Designing a minibinder against a DUF4494 protein

The target was a DUF4494 domain-containing protein from Prevotellaceae.

Target sequence: MDGLKMRTGKYFEVSAKVTKTQEDGEEKRVKETVVVEAESFGDAEEKALTEYDGYDVDIVSVSIAPYKEVLFSKDGNDDKFYKAKVDFISLDEKTGKEQRTKVVYLVQASSLSRALAYIDKVMKEAMLDYVSLAATGTSVEAVFLKGEVIWL

Starting binder: GKMKEVKKEKENYSVYFYYREGSDFPFAKIYVDKDYKEFGMLPFEVRKRVDEENEHKFETAGEFDTFEEAKELVEELL

This is the structural model for those sequences.
């Protein structure tokens, strides 16, 4: 998949209050949300604290992410993250009844429409039947991985 | 041995920090996750410190159904 990479993992959404210096030299307390690939709740908090080393930071919440896959983009203009919900459609050959499986993705993109286009491209290349249910912007600032994403 | 316990409440979880006598750095933590059943996790995770120079470097020492079990492990690490 050129320019796009899907990564399966165990993800946590971590919210922090952090003091950052603005361009004018004034300090401001901001709330940031980051995604951390981690093996446990405590591991996620500790990894987030390590990434904020050197900042005055307070981790205020840690939640298991509703997605197990993040779709990354090599395009440097893709500076935002979107949640995309889909239903996968399959047929139970034994009963003939339609089955639907809801899946949520986090998608790196520059806009909502580009995030949806990226999901569609991945689904078409994988020959998967799906329906897009919802897509929304997020406040996710960064995704921290156990390993590096190879093309970043 | 004797240890100091400090509890910190967060928006959706709690952390208990455990210090040996005379130490400014915790040797262990207990994380308490309020939403554990929704995700098939045990509610009490014990973390033990593994790097004296990085106050944020811990590893999993155990996961438990009760605070009492978690604290027993912390006492064994003391």
């Amino acid at each position: 998949m050129d320019g796009l990479k899907m990564r399966t993992g165990k993800y946590f959404e971590v919210s922090a209050k952090v003091t950052k210096t603005q361009e004018d030299g004034e300090e401001k307390r901001v709330k940031e949300t980051v995604v951390v690939e981690a093996e446990s709740f405590g591991d996620a908090e500790e990894k987030a604290l390590t990434e904020y080393d050197g900042y005055d930071v307070d981790i205020v919440s840690v939640s298991i992410a509703p997605y197990k896959e993040v779709l990354f983009s090599k395009d440097g203009n893709d500076d935002k993250f979107y949640k995309a919900k889909v239903d996968f459609i399959s047929l139970d050959e034994k009963t003939g009844k339609e089955q639907r499986t809801k899946v949520v993705y986090l998608v790196q993109a520059s806009s909502l429409s580009r995030a949806l286009a990226y999901i569609d491209k991945v689904m078409k290349e994988a020959m998967l039947d799906y329906v897009s249910l919802a897509a929304t912007g997020t406040s996710v600032e960064a995704v921290f991985l156990k390993g590096e994403v190879i093309w970043l | 041995g004797k240890m100091k316990e400090v509890k910190k409440e967060k928006e959706n979880y709690s952390v208990y920090f455990y210090y040996r006598e005379g130490s400014d750095f915790p040797f262990a933590k207990i994380y308490v996750d309020k939403d554990y059943k929704e995700f098939g996790m045990l509610p009490f995770e014990v973390r033990k410190r593994v790097d004296e120079e990085n106050e944020h470097k811990f590893e999993t020492a155990g996961e438990f159904d009760t605070f009492e079990e978690a604290k027993e492990l912390v006492e064994e690490l003391l």

All structures and binding changes here were predicted by computation, not measured.

Step 1 tried K10R. Binder Lys10 formed a salt bridge with target Asp58 and a hydrogen bond to the backbone of Ile59. Predicted affinity fell sharply, so the starting design remained the incumbent. Arginine still touched Ile59 but paired with target Glu45 instead, and binder Glu11, Tyr13 and Tyr31 each lost a contact. Keeping the charge was apparently not enough, since lysine's reach and compact tip seemed to matter too.

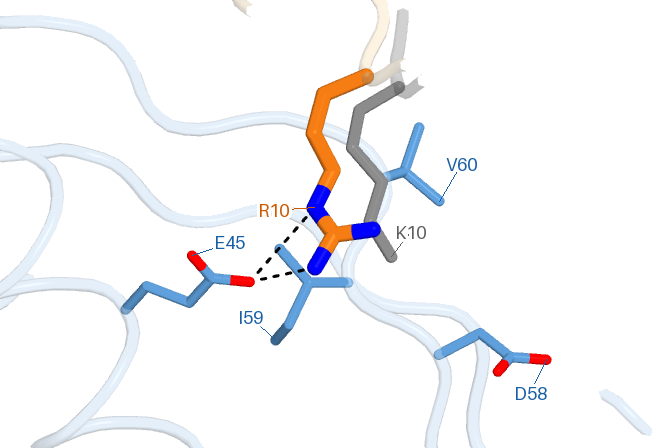
K10R near target Glu45, Asp58, Ile59 and Val60, with the old side chain gray, the new one orange and target residues blue. In every panel, a dashed line is a polar contact in that particular model; the description keeps to bonds found in a majority of the models.

Step 2 made F39P, replacing a helix residue that rested against target Ile64. Predicted binding improved, and this variant became the incumbent. Proline made no steady contact, and binder Met41 also left Ile64. The contacts do not explain the gain, though the bulky ring may have fitted poorly.

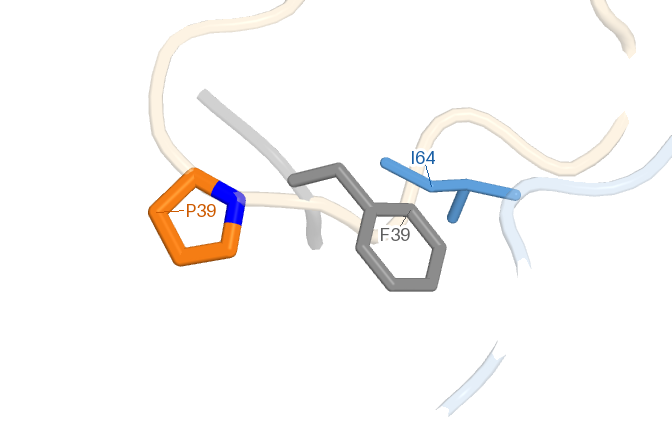
F39P beside target Ile64.

Step 3 tested H56Y at a loop position that had no lasting target contact in the incumbent. Predicted binding was unchanged, and histidine stayed. Tyrosine did not engage the target either, although binder Met41 returned to Ile64.

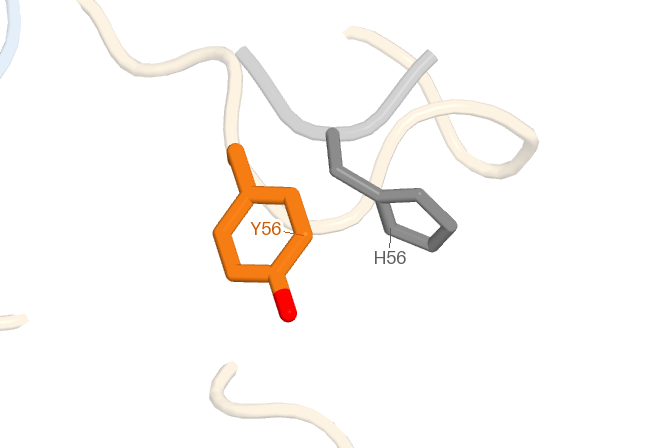
H56Y, with the old binder laid onto the new pose and no target residue close enough to draw.

Step 4 combined Y13H, Y31I and E45Y. Both binder tyrosines lay against target Phe41 and hydrogen-bonded to target Glu45, with Tyr13 also touching Ser61 and Val62, and Tyr31 touching Gly42. The binder's own Glu45 hydrogen-bonded to target Ser40 and the Gly42 backbone. The result was a large predicted loss, and the set was dropped. The variant could not be placed reliably on the target. Disrupting so much of the hydrogen-bond network probably hurt, but no single mutation could be blamed.

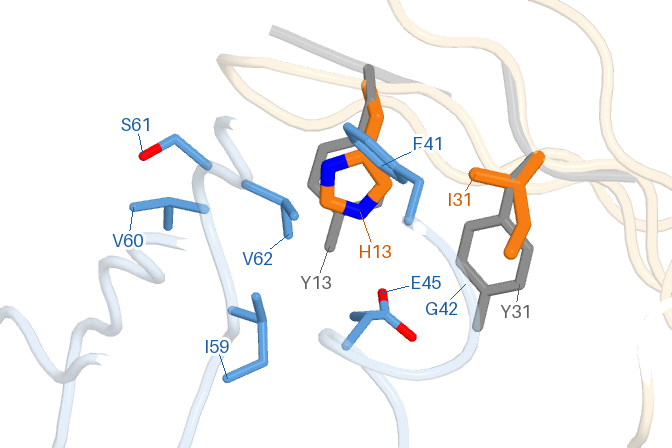
Y13H and Y31I laid onto the earlier design's pose, near target Phe41, Gly42, Glu45 and Ile59 through Val62.

Step 5 introduced K10Y, replacing the lysine that held target Asp58 and the Ile59 backbone. This was predicted to impair binding severely and was rejected. No dependable binding arrangement emerged. Tyrosine cannot form a salt bridge, and together with step 1 this suggested a need for both the charge and the shape of lysine.

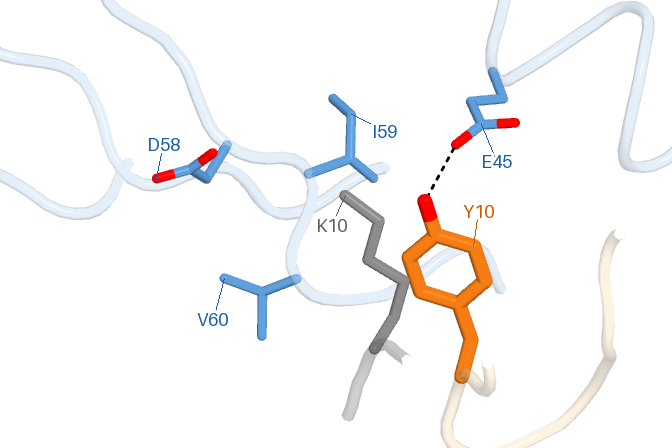
K10Y near target Glu45, Asp58, Ile59 and Val60.

Step 6 brought together E11G, N12Y and E38G. Binder Glu11 made a salt bridge with target Lys31 and met Val60 through packing and a backbone hydrogen bond. Binder Asn12 touched Ser61 and hydrogen-bonded to Ser63 and the Val62 backbone, while binder Glu38 touched Ile64. Predicted binding was greatly reduced, and the incumbent stood. The variant's position on the target was uncertain. Glycine may have loosened the loop or helix, or tyrosine may have crowded the target's strand.

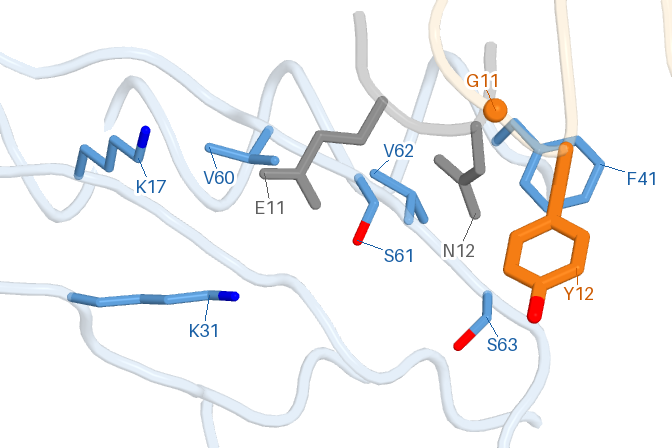
N12Y and E11G near target Lys17, Lys31, Phe41 and Val60 through Ser63.

Step 7 tried E11Q, E38D and E45A. These binder glutamates contacted, respectively, target Lys31 and Val60, Ile64, and Ser40 and Gly42. Predicted affinity dropped steeply, and none was kept. Gln11 preserved the Val60 contacts and touched Ser61 but lacked the salt bridge, while Asp38 still reached Ile64. Ala45 made no steady contact, and binder Arg47 lost its hold on Ser40 and Gly42. Removing hydrogen bonds at Ser40 was a plausible cause, though E45A was not tested alone.

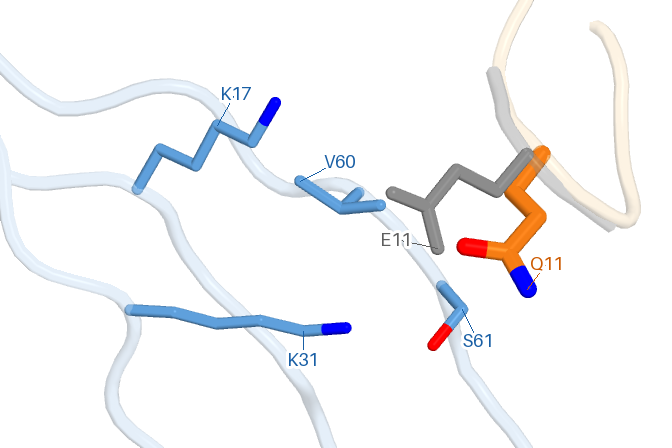
E11Q near target Lys17, Lys31, Val60 and Ser61.

Step 8 made D33T, where the binder's aspartate lay against target Phe41. A predicted gain followed, and Thr33 joined Pro39 in the incumbent. Threonine kept the Phe41 contact, and binder Met41 regained Ile64. A neutral side chain with a methyl group probably suited the aromatic ring better than a carboxylate, which is costly to shield from water.

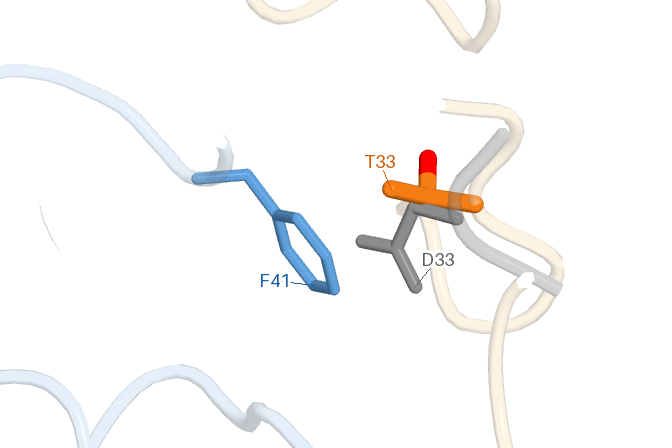
D33T beside target Phe41.

Step 9 returned to H56Y, with the histidine now just grazing target Glu46 and Thr50. Predicted affinity held level, so the mutation was not adopted. Tyrosine settled against target Leu49, apparently too peripheral a contact to matter.

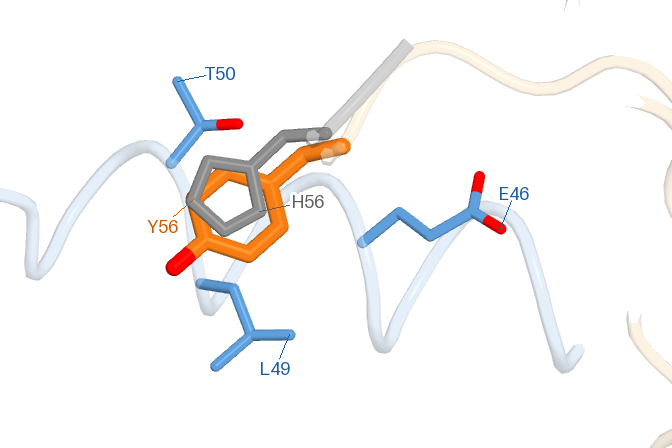
H56Y near target Glu46, Leu49 and Thr50.

Step 10 tested D24E at a loop residue with no steady target contact. Predicted binding stayed the same, as did the incumbent. Glutamate also remained clear of the target, so the extra length presumably had nothing to act on.

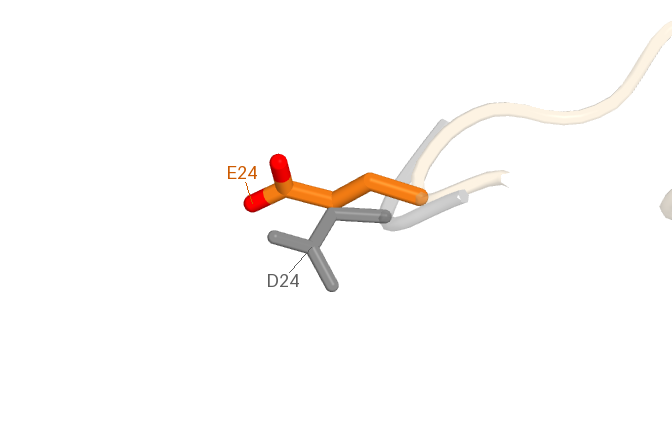
D24E, with no target residue close enough to draw.

Step 11 combined S14T, E38K and P39I. Of these binder residues, only Glu38 had a steady contact, with target Ile64. The set was predicted to improve binding, and all three mutations entered the incumbent. Thr14 stayed off the target and Lys38 kept Ile64, while Ile39 nestled among target Phe12, Ser40, Phe41 and Ile64. Binder Tyr36 gained Phe41, Arg47 packed against Glu46, and Met41 moved from Ile64 to Ser40. Binder Glu11 lost its salt bridge and binder Glu45 its bond to Gly42, so neither interaction looked essential. Filling a largely hydrophobic patch with a branched side chain was a likely benefit, but isoleucine's share was not isolated.

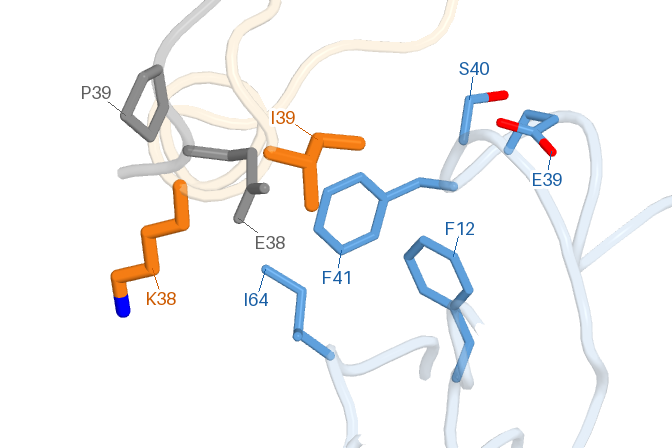
P39I and E38K near target Phe12, Glu39, Ser40, Phe41 and Ile64, with the old binder laid onto the new pose.

Step 12 made Y36F, removing the hydroxyl from a binder ring that touched target Phe41. Predicted binding was reduced, and tyrosine was retained. Phenylalanine made no steady contact. Binder Asp35 lost Phe41, Ile39 lost Ser40 and Arg47 lost its packing on Glu46, although binder Glu45 recovered its bond to Gly42. The hydroxyl may have helped position this helix.

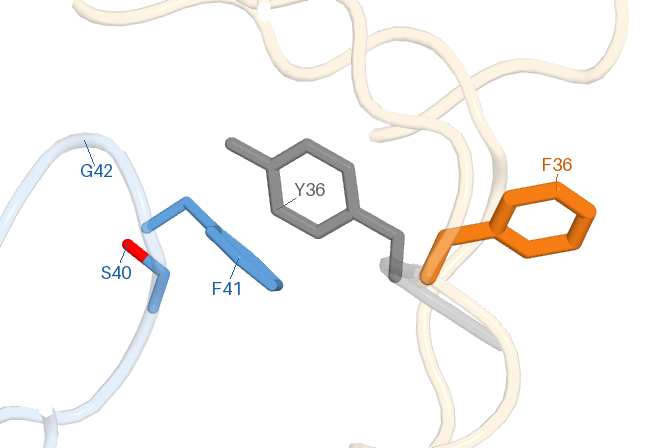
Y36F near target Ser40, Phe41 and Gly42.

Step 13 tried D24E, K37P and H56Y. Binder Asp24 and Lys37 made no lasting target contact, and His56 touched target Leu49. There was no appreciable change in predicted binding, and the incumbent remained. Glu24 and Pro37 stayed off the target, while Tyr56 spread across Leu49, Thr50 and Asp53.

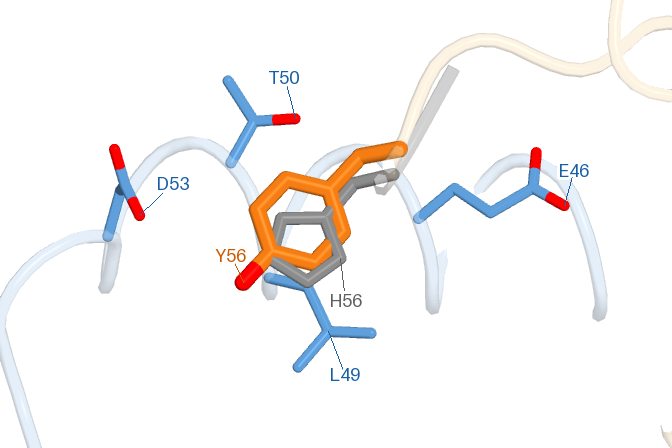
H56Y near target Glu46, Leu49, Thr50 and Asp53.

Step 14 applied H56Y alone, again replacing the histidine on target Leu49. Predicted affinity neither rose nor fell, and His56 stayed. Tyrosine once more reached Leu49, Thr50 and Asp53, suggesting that extra contact at this edge was worth little.

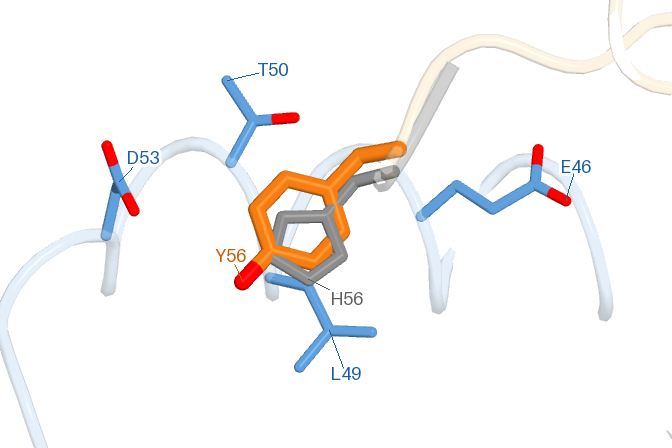
H56Y beside target Glu46, Leu49, Thr50 and Asp53.

Step 15 combined Y13H, K29N and M41Q. Binder Tyr13 hydrogen-bonded to target Glu45 and packed against it, Ser61 and Val62. Binder Lys29 formed a salt bridge with Glu46, and Met41 touched Ser40. Predicted affinity fell heavily, and the set was discarded. His13 kept the hydrogen bond but no longer packed against Glu45. Asn29 only brushed Glu46, and Gln41 only brushed Glu39 and Ser40. Binder Tyr31 switched its hydrogen bond from Glu45 to Glu46, and His56 gained Thr50. The lost charge pair and thinner packing could both have contributed.

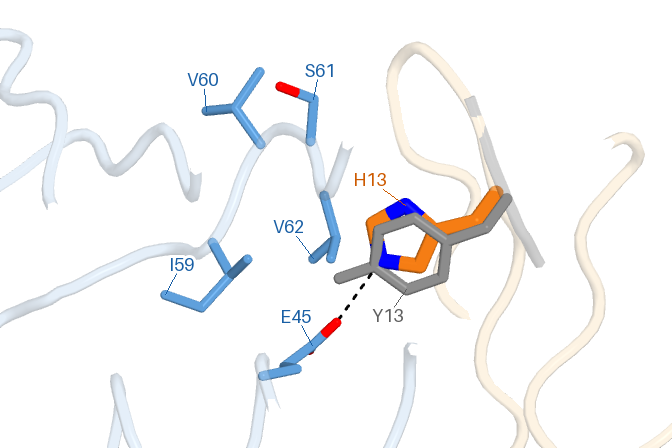
Y13H near target Glu45 and Ile59 through Val62.

Step 16 tested Y13W, replacing the tyrosine that linked target Glu45 to Ser61 and Val62. It gave a large predicted loss and was not kept. Tryptophan touched those residues and Val60 but made no hydrogen bond to Glu45. Binder Asn12 lost Ser61 and Ser63, and Ile39 lost Ser40. The site seemed to need tyrosine's particular combination of ring size and hydroxyl.

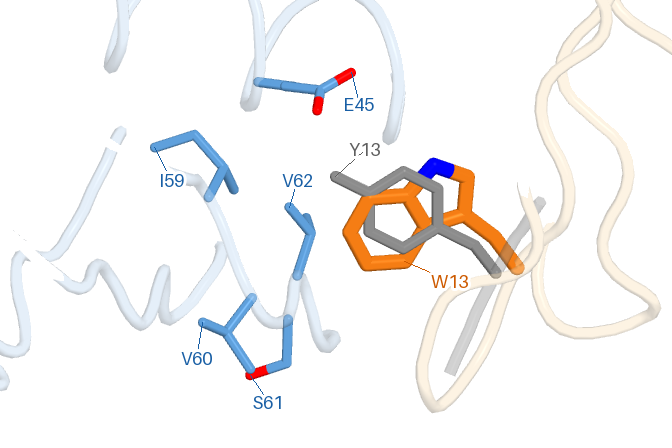
Y13W near target Glu45 and Ile59 through Val62.

The best design came from step 11 and carried S14T, D33T, E38K and F39I, the last by way of proline. Its predicted binding was greatly improved over the start, and its interface was modelled with confidence.

Final binder: GKMKEVKKEKENYTVYFYYREGSDFPFAKIYVTKDYKKIGMLPFEVRKRVDEENEHKFETAGEFDTFEEAKELVEELL

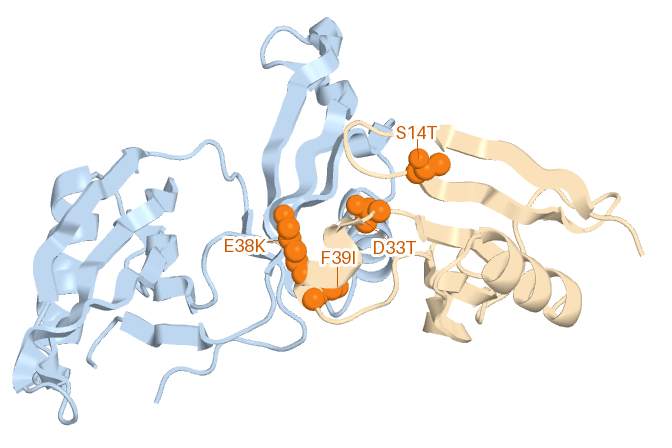
The final complex, with the target pale blue, the binder pale orange and side chains that differ from the start as orange spheres.

The predictions favored a binder loop fitted closely along the target's strand, with Lys10 on Asp58 and Ile59, the backbone of residue 11 on Val60, and Asn12 on Ser61 through Ser63. Against the target's acidic helix, they favored binder Tyr13 and Tyr31 hydrogen-bonding to Glu45, and the positive Lys29 and Arg47 facing Glu46 and Asp43, with binder Glu45 bonding to nearby Ser40. Apart from Lys10 and Tyr13, these positions were changed only in groups or not at all, so their individual roles were less certain.

Around target Phe12, Phe41 and Ile64, the predictions favored neutral side chains that could pack closely: binder Thr33, Tyr36 with its hydroxyl, and probably Ile39. Changes at binder positions 24 and 56 offered nothing. The choices to avoid were arginine or tyrosine at 10, tryptophan at 13, aspartate at 33, phenylalanine at 36 or 39, and stripping several polar contacts at once.